The target was small ribosomal subunit protein uS8c: MINDSISDLFTRIRNANLVKKDTVVVPFNKVNKSIVEILAQHGFISNYNFYLKKKNKSFFNLTLKFENKKPVIFKLQRISKPGCRIYTNSRNIPKTCGKIGVTILSTSKGIISDREAIKLNVGGELIGFIL

The starting antibody Fv, numbered sequentially along each chain, was: VH: QVQLVESGGGLVKPGGSLRLSCAASGFTFDDYDMTWIRQAPGQGLEWVSYISDTGIVIYYADSVKGRFTISRDNAKNSLFLQMNSLRVEDTAVYYCARTYEGSFFDVWGQGTTVTVSS VL: DIQMTQSPSSLSASVGDRVTITCRASQSTFSNLNWYQQKPGKAPKLLIYADDNLESGVPSRFSGSGSGTDFTLTISSLQPEDFATYYCQQDIYNPRYTFGQGTRLEIK

All structures and binding outcomes here were computed, not measured.

The first variant, light A50Y with light I92S, was predicted to bind far less tightly than the start, which remained the working design. Light Ala50 had rested against target Leu52, while light Ile92 hydrogen-bonded through its backbone to target Asn49. Serine keeps that backbone, whereas tyrosine needs much more room than alanine, so crowding was plausible. With no reliable pose, though, neither edit could be singled out.

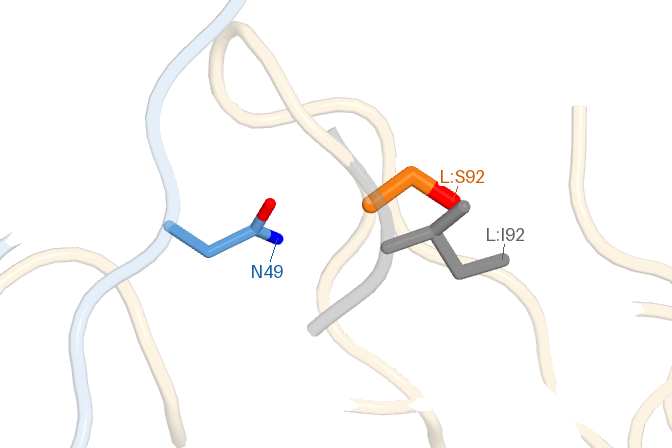
Light I92S beside target Asn49, with the old side chain gray, the new one orange and the target blue. These views use one predicted model apiece and draw its polar contacts as dashes; only those that persist from model to model count as bonds in the text.

Predicted binding after light E55Q was much weaker. Light Glu55, in CDR-L2, had formed a salt bridge with target Lys55. The variant could not be placed confidently, but glutamine keeps nearly the same shape without the charge, which suggested that the charge mattered.

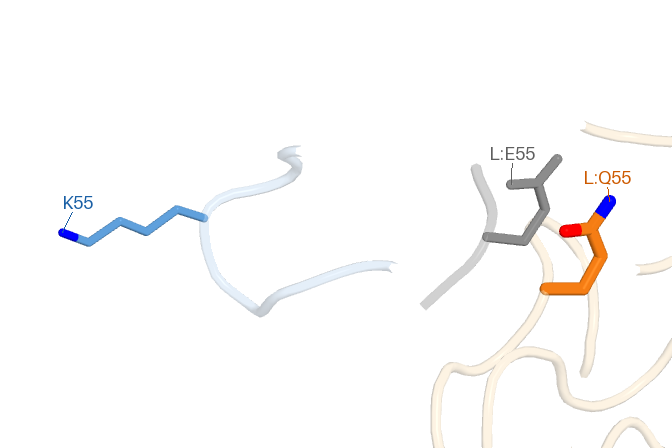
Light E55Q beside target Lys55.

The effect of light Y93E was to reduce modelled binding. Light Tyr93, in CDR-L3, had lain against target Asn47, and glutamate found no steady partner. Light Asn94 lost its backbone-to-backbone bond with target Tyr48 and gained contacts with target Phe50. Light Ala50 and Asn53 also lost their contacts, while heavy Ser103 reached target Leu52. The ring may have helped seat the light chain.

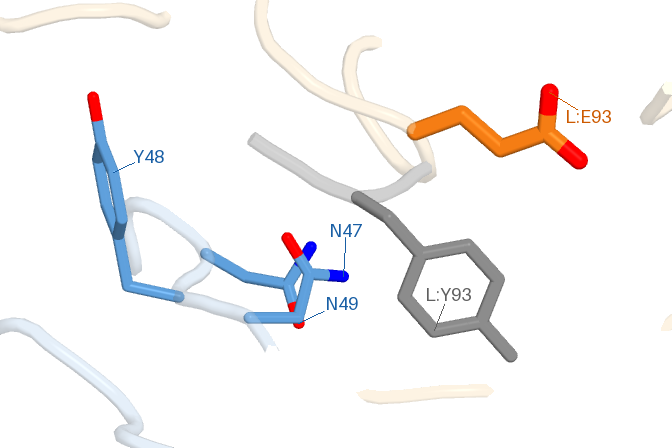
Light Y93E with target Asn47, Tyr48 and Asn49.

Heavy S52K with heavy Y100D was predicted to lower affinity sharply, and gave no dependable pose. Heavy Ser52 had only grazed target Lys33 and Glu37, but heavy Tyr100, in CDR-H3, had packed against target Leu52 and Lys55 and hydrogen-bonded to the latter's backbone. Losing that aromatic surface could have hurt, as could putting a lysine near target Lys33.

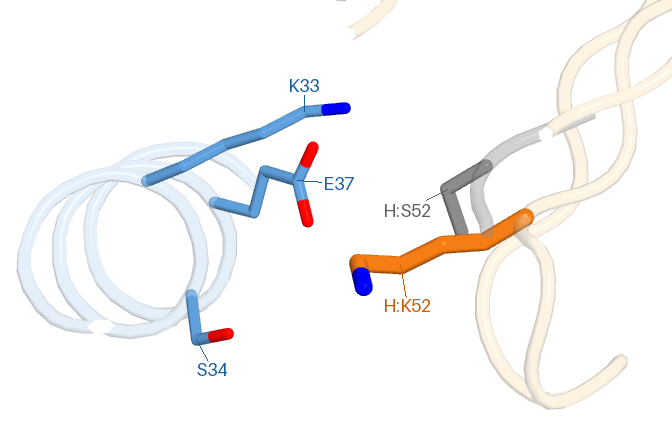
Heavy S52K with target Lys33, Ser34 and Glu37.

In the model, heavy D31W with heavy G102W moved binding steeply downward. Heavy Asp31, in CDR-H1, had paired with target Lys30, and heavy Gly102 had just brushed target Phe50. Where the tryptophans sat was uncertain, but one removed a salt bridge and the other added a large ring where there had been no side chain.

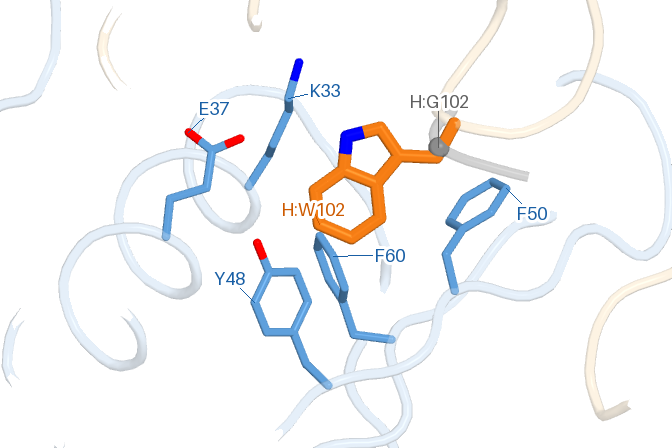
Heavy G102W among target Lys33, Glu37, Tyr48, Phe50 and Phe60.

Taken alone, heavy G102D was expected to bind far less tightly than the working design. No trustworthy pose showed what replaced the glycine's glancing contact with target Phe50. Together with the tryptophan variant, this suggested that CDR-H3 needed either glycine's small size or its backbone freedom here.

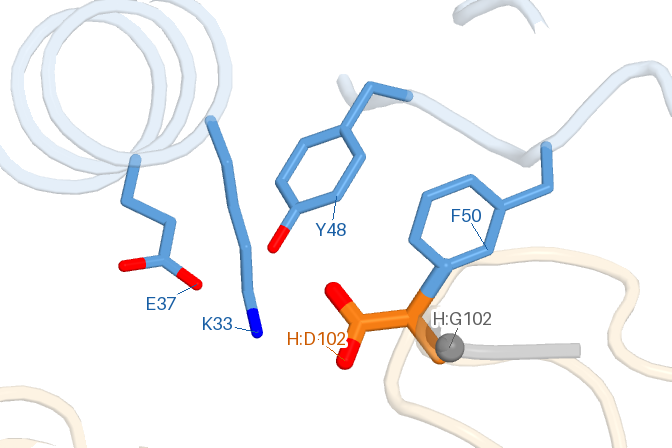
Heavy G102D among target Lys33, Glu37, Tyr48 and Phe50.

Computed binding after light N32L was much weaker, with the pose unresolved. Light Asn32, in CDR-L1, had packed against target Tyr51 and Leu52 and hydrogen-bonded to the Leu52 backbone. Leucine is similar in size but lacks the amide, so it probably left a polar group on that strand unsatisfied.

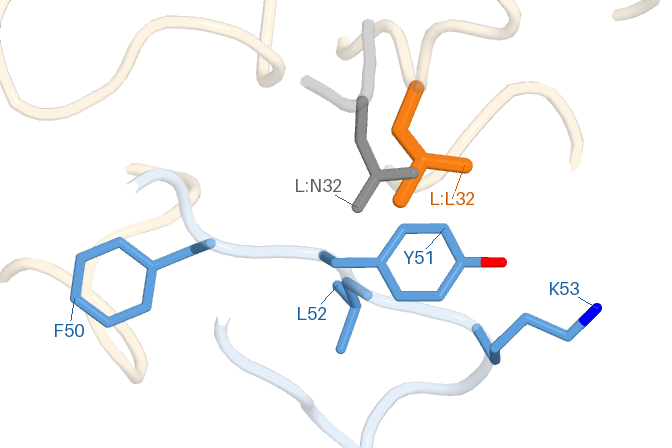
Light N32L along target Phe50, Tyr51, Leu52 and Lys53.

Together, heavy D53G and heavy E101I reduced predicted engagement. Heavy Asp53, in CDR-H2, had formed salt bridges with target Lys30 and Lys33, while heavy Glu101 lay against target Phe28 and hydrogen-bonded to target Ser58. Stripping both carboxylates from a lysine-rich surface was a likely cost, though the uncertain pose could not apportion it.

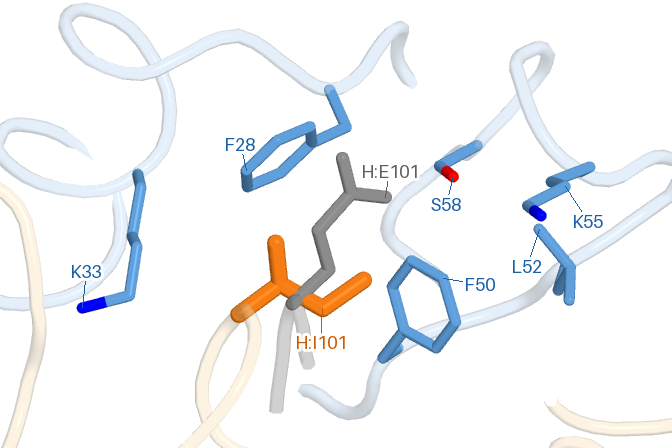
Heavy E101I with nearby target residues including Phe28, Lys33 and Ser58.

Light N53R came out as strongly affinity-lowering in the prediction. Light Asn53, in CDR-L2, had hydrogen-bonded to the backbone of target Lys53. The arginine could not be located reliably, but a long, positive side chain seemed a poor substitute for a short amide beside target Lys53, Lys54 and Lys55.

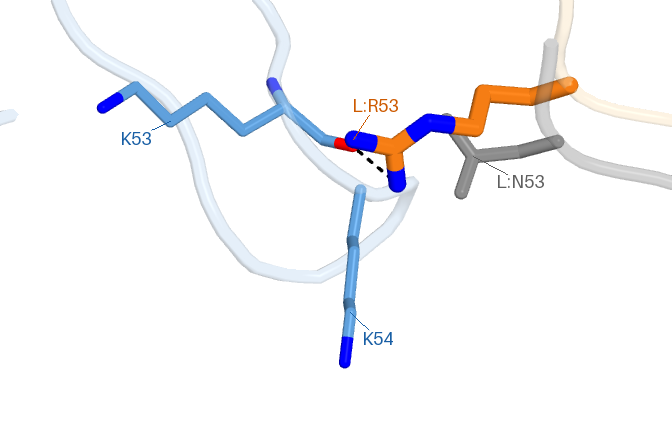
Light N53R beside target Lys53 and Lys54.

According to the model, binding fell a long way after heavy V57R. Heavy Val57, in CDR-H2, had sat against target Glu37. Arginine might have paired with that acid, yet no convincing pose emerged. The contacts did not explain this, although bulk or nearby target lysines may have interfered.

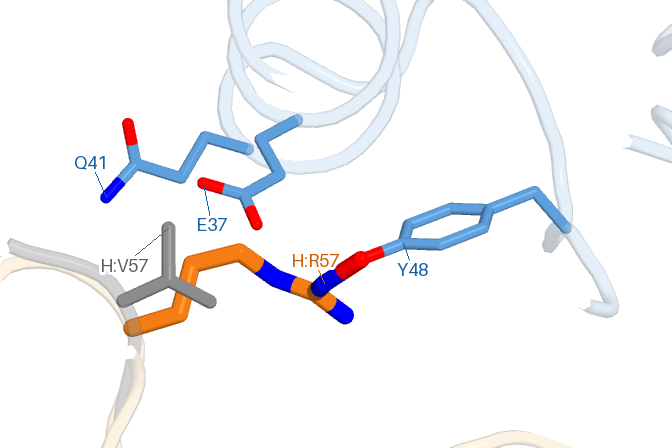
Heavy V57R with target Glu37, Gln41 and Tyr48.

Taken together, light S31T and light A50Y gave a variant predicted to bind far less tightly, again without a settled pose. Light Ser31 had scarcely touched target Asn49 and Phe50, while light Ala50 met target Leu52. Both variants carrying A50Y had now fared badly, consistent with limited room there, though that edit was never isolated.

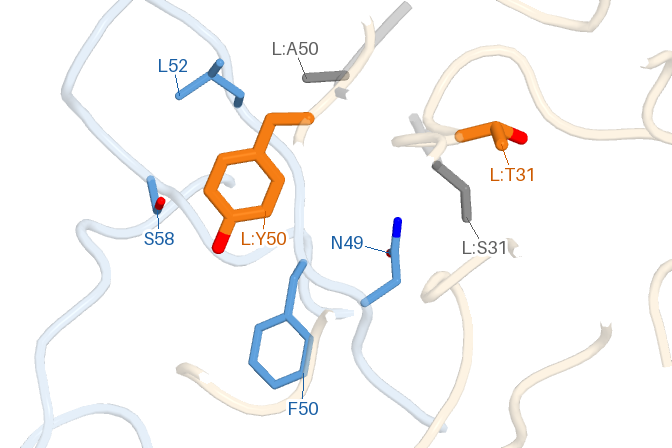
Light A50Y and S31T with target Asn49, Phe50, Leu52 and Ser58.

Modelled binding after light N53R with light Y93I was much weaker, and the pose was unreliable. The edits removed the amide bonded to the target Lys53 backbone and the ring lying on target Asn47. Since N53R had been very costly alone, this said little about the isoleucine.

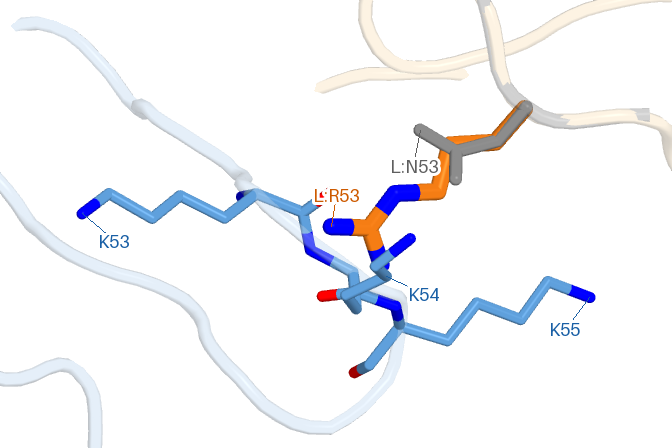
Light N53R, laid onto the earlier design's pose, with target Lys53, Lys54 and Lys55.

The effect of heavy S103T was to improve predicted binding, and this variant became the working design. Heavy Ser103, in CDR-H3, had barely reached target Phe50, whereas threonine packed against it. The added methyl group probably filled a small space beside the ring without giving up the hydroxyl.

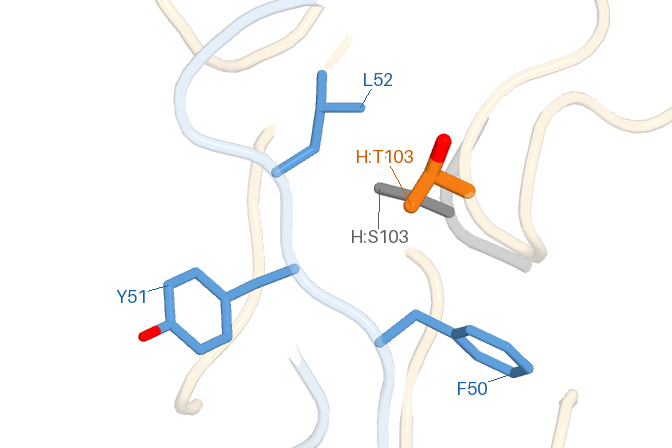
Heavy S103T with target Phe50, Tyr51 and Leu52.

Heavy I56F with light I92H was predicted to enhance affinity, and both edits were carried forward. Heavy Ile56, in CDR-H2, had contacted target Glu116, and phenylalanine extended that packing to target Ile112 and Leu120. Light Ile92 by now only skimmed target Asn49, and histidine did little more at target Tyr48 and Asn49. The wider hydrophobic contact offered an explanation, but the edits were not tested separately.

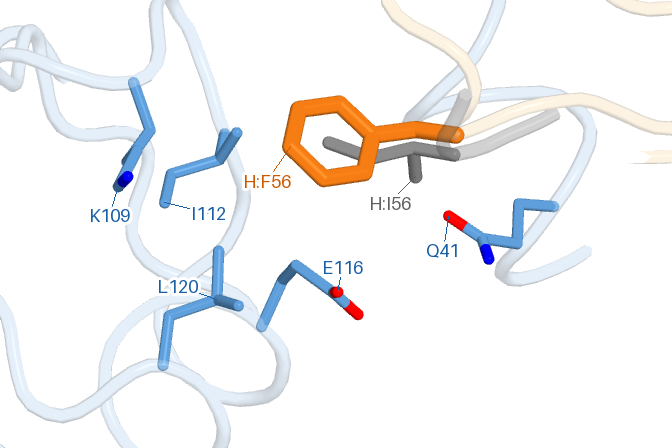
Heavy I56F with target Gln41, Lys109, Ile112, Glu116 and Leu120.

In the model, heavy T103S with light F30G sent binding far below that of the working design, so neither was kept. Restoring serine gave up the packing against target Phe50. Light Phe30, in CDR-L1, had been covering target Val25, Tyr51 and Asn61, with its backbone hydrogen-bonded to target Asn49, and glycine held none of these steadily. Lost packing at both sites, perhaps with a looser loop, could account for the drop.

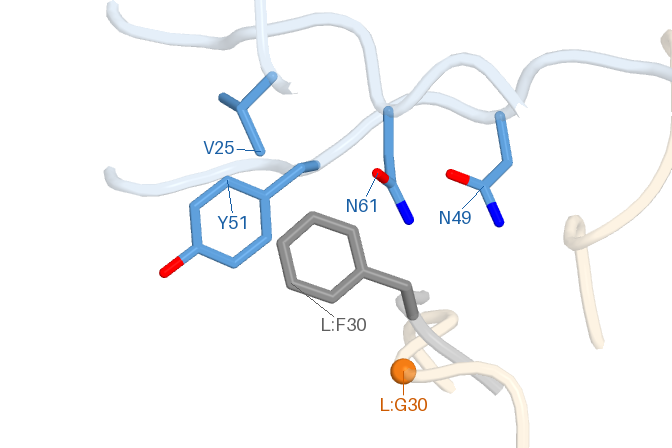
Light F30G with target Val25, Asn49, Tyr51 and Asn61.

The variant combining light F30I and light D91N was expected to bind more tightly, and became the working design. Light Ile30 let go of target Val25 but retained the packing against target Tyr51 and Asn61 and the backbone bond to target Asn49, so a ring seemed dispensable. Light Asp91, in CDR-L3, had been only marginally touching target Phe50, whereas asparagine hydrogen-bonded to that residue's backbone and to target Asn49. An amide can donate hydrogen bonds that a carboxylate cannot, which may have helped, although either edit could have contributed.

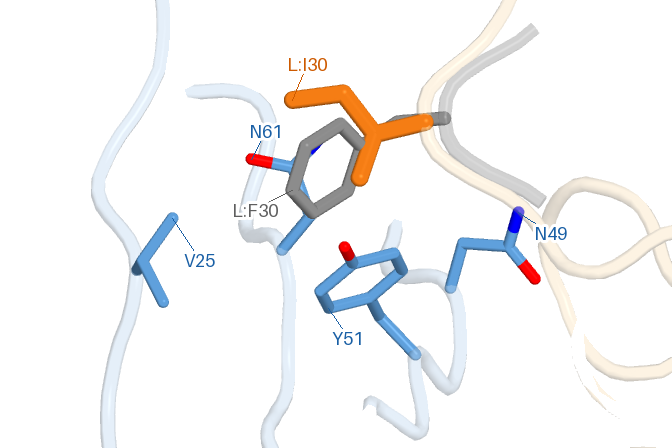
Light F30I with target Val25, Asn49, Tyr51 and Asn61.

Predicted binding after heavy F104I with light N32L was much weaker, and the working design stood. Heavy Phe104 had packed against target Leu52, while isoleucine made no stable contact. Light Leu32 still touched target Leu52 but lacked asparagine's bond to its backbone, matching the earlier reading of N32L. Elsewhere, heavy Tyr100 lost its packing against target Leu52 and Lys55, light Ile30 lost its bond to target Asn49, and heavy Asp33 approached the like charge of target Glu37. New hydrogen bonds, from heavy Tyr50 to target Glu37 and from the heavy Phe56 backbone to target Gln41, apparently did not compensate.

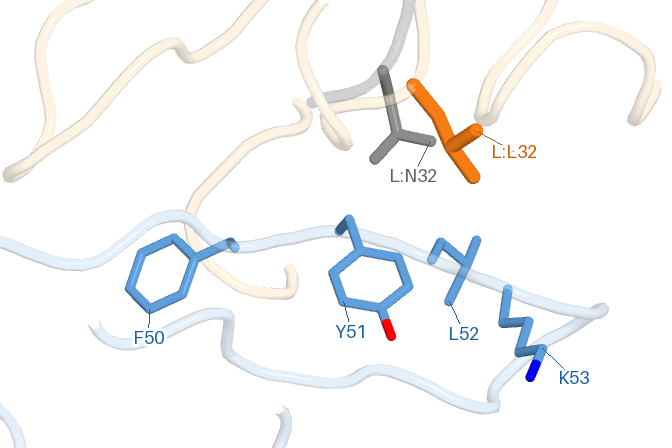
Light N32L with target Phe50, Tyr51, Leu52 and Lys53.

The best design carried heavy I56F and S103T with light F30I, D91N and I92H. It had a confidently modelled interface and was predicted to bind far better than the start.

Its sequence was: VH: QVQLVESGGGLVKPGGSLRLSCAASGFTFDDYDMTWIRQAPGQGLEWVSYISDTGFVIYYADSVKGRFTISRDNAKNSLFLQMNSLRVEDTAVYYCARTYEGTFFDVWGQGTTVTVSS VL: DIQMTQSPSSLSASVGDRVTITCRASQSTISNLNWYQQKPGKAPKLLIYADDNLESGVPSRFSGSGSGTDFTLTISSLQPEDFATYYCQQNHYNPRYTFGQGTRLEIK

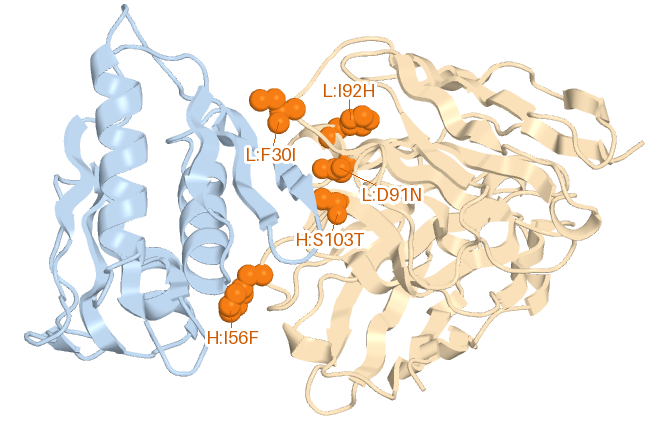
The final complex, with the target pale blue, the binder pale orange and side chains that differ from the start as orange spheres.

Overall, the predictions favored acids facing the target's lysines: heavy Asp31 at Lys30, heavy Asp33 and Asp53 at Lys33, and light Glu55 at Lys55. Along the target strand from Asn47 to Lys53, they favored short amides able to bond to its backbone, supplied by light Asn32, Asn53, Asn91 and Asn94. Around target Leu52 they retained the rings of heavy Tyr100, heavy Phe104 and light Tyr49, beside a small light Ala50.

Predicted gains accompanied modest refinements of fit: heavy Thr103 against target Phe50 and, in paired edits, heavy Phe56 against target Ile112 and Leu120, and light Asn91 alongside a still hydrophobic light Ile30. The predictions argued against removing the paired acids or backbone-binding amides, replacing heavy Gly102, making light Tyr93 acidic, or putting arginine at light position 53 or heavy position 57.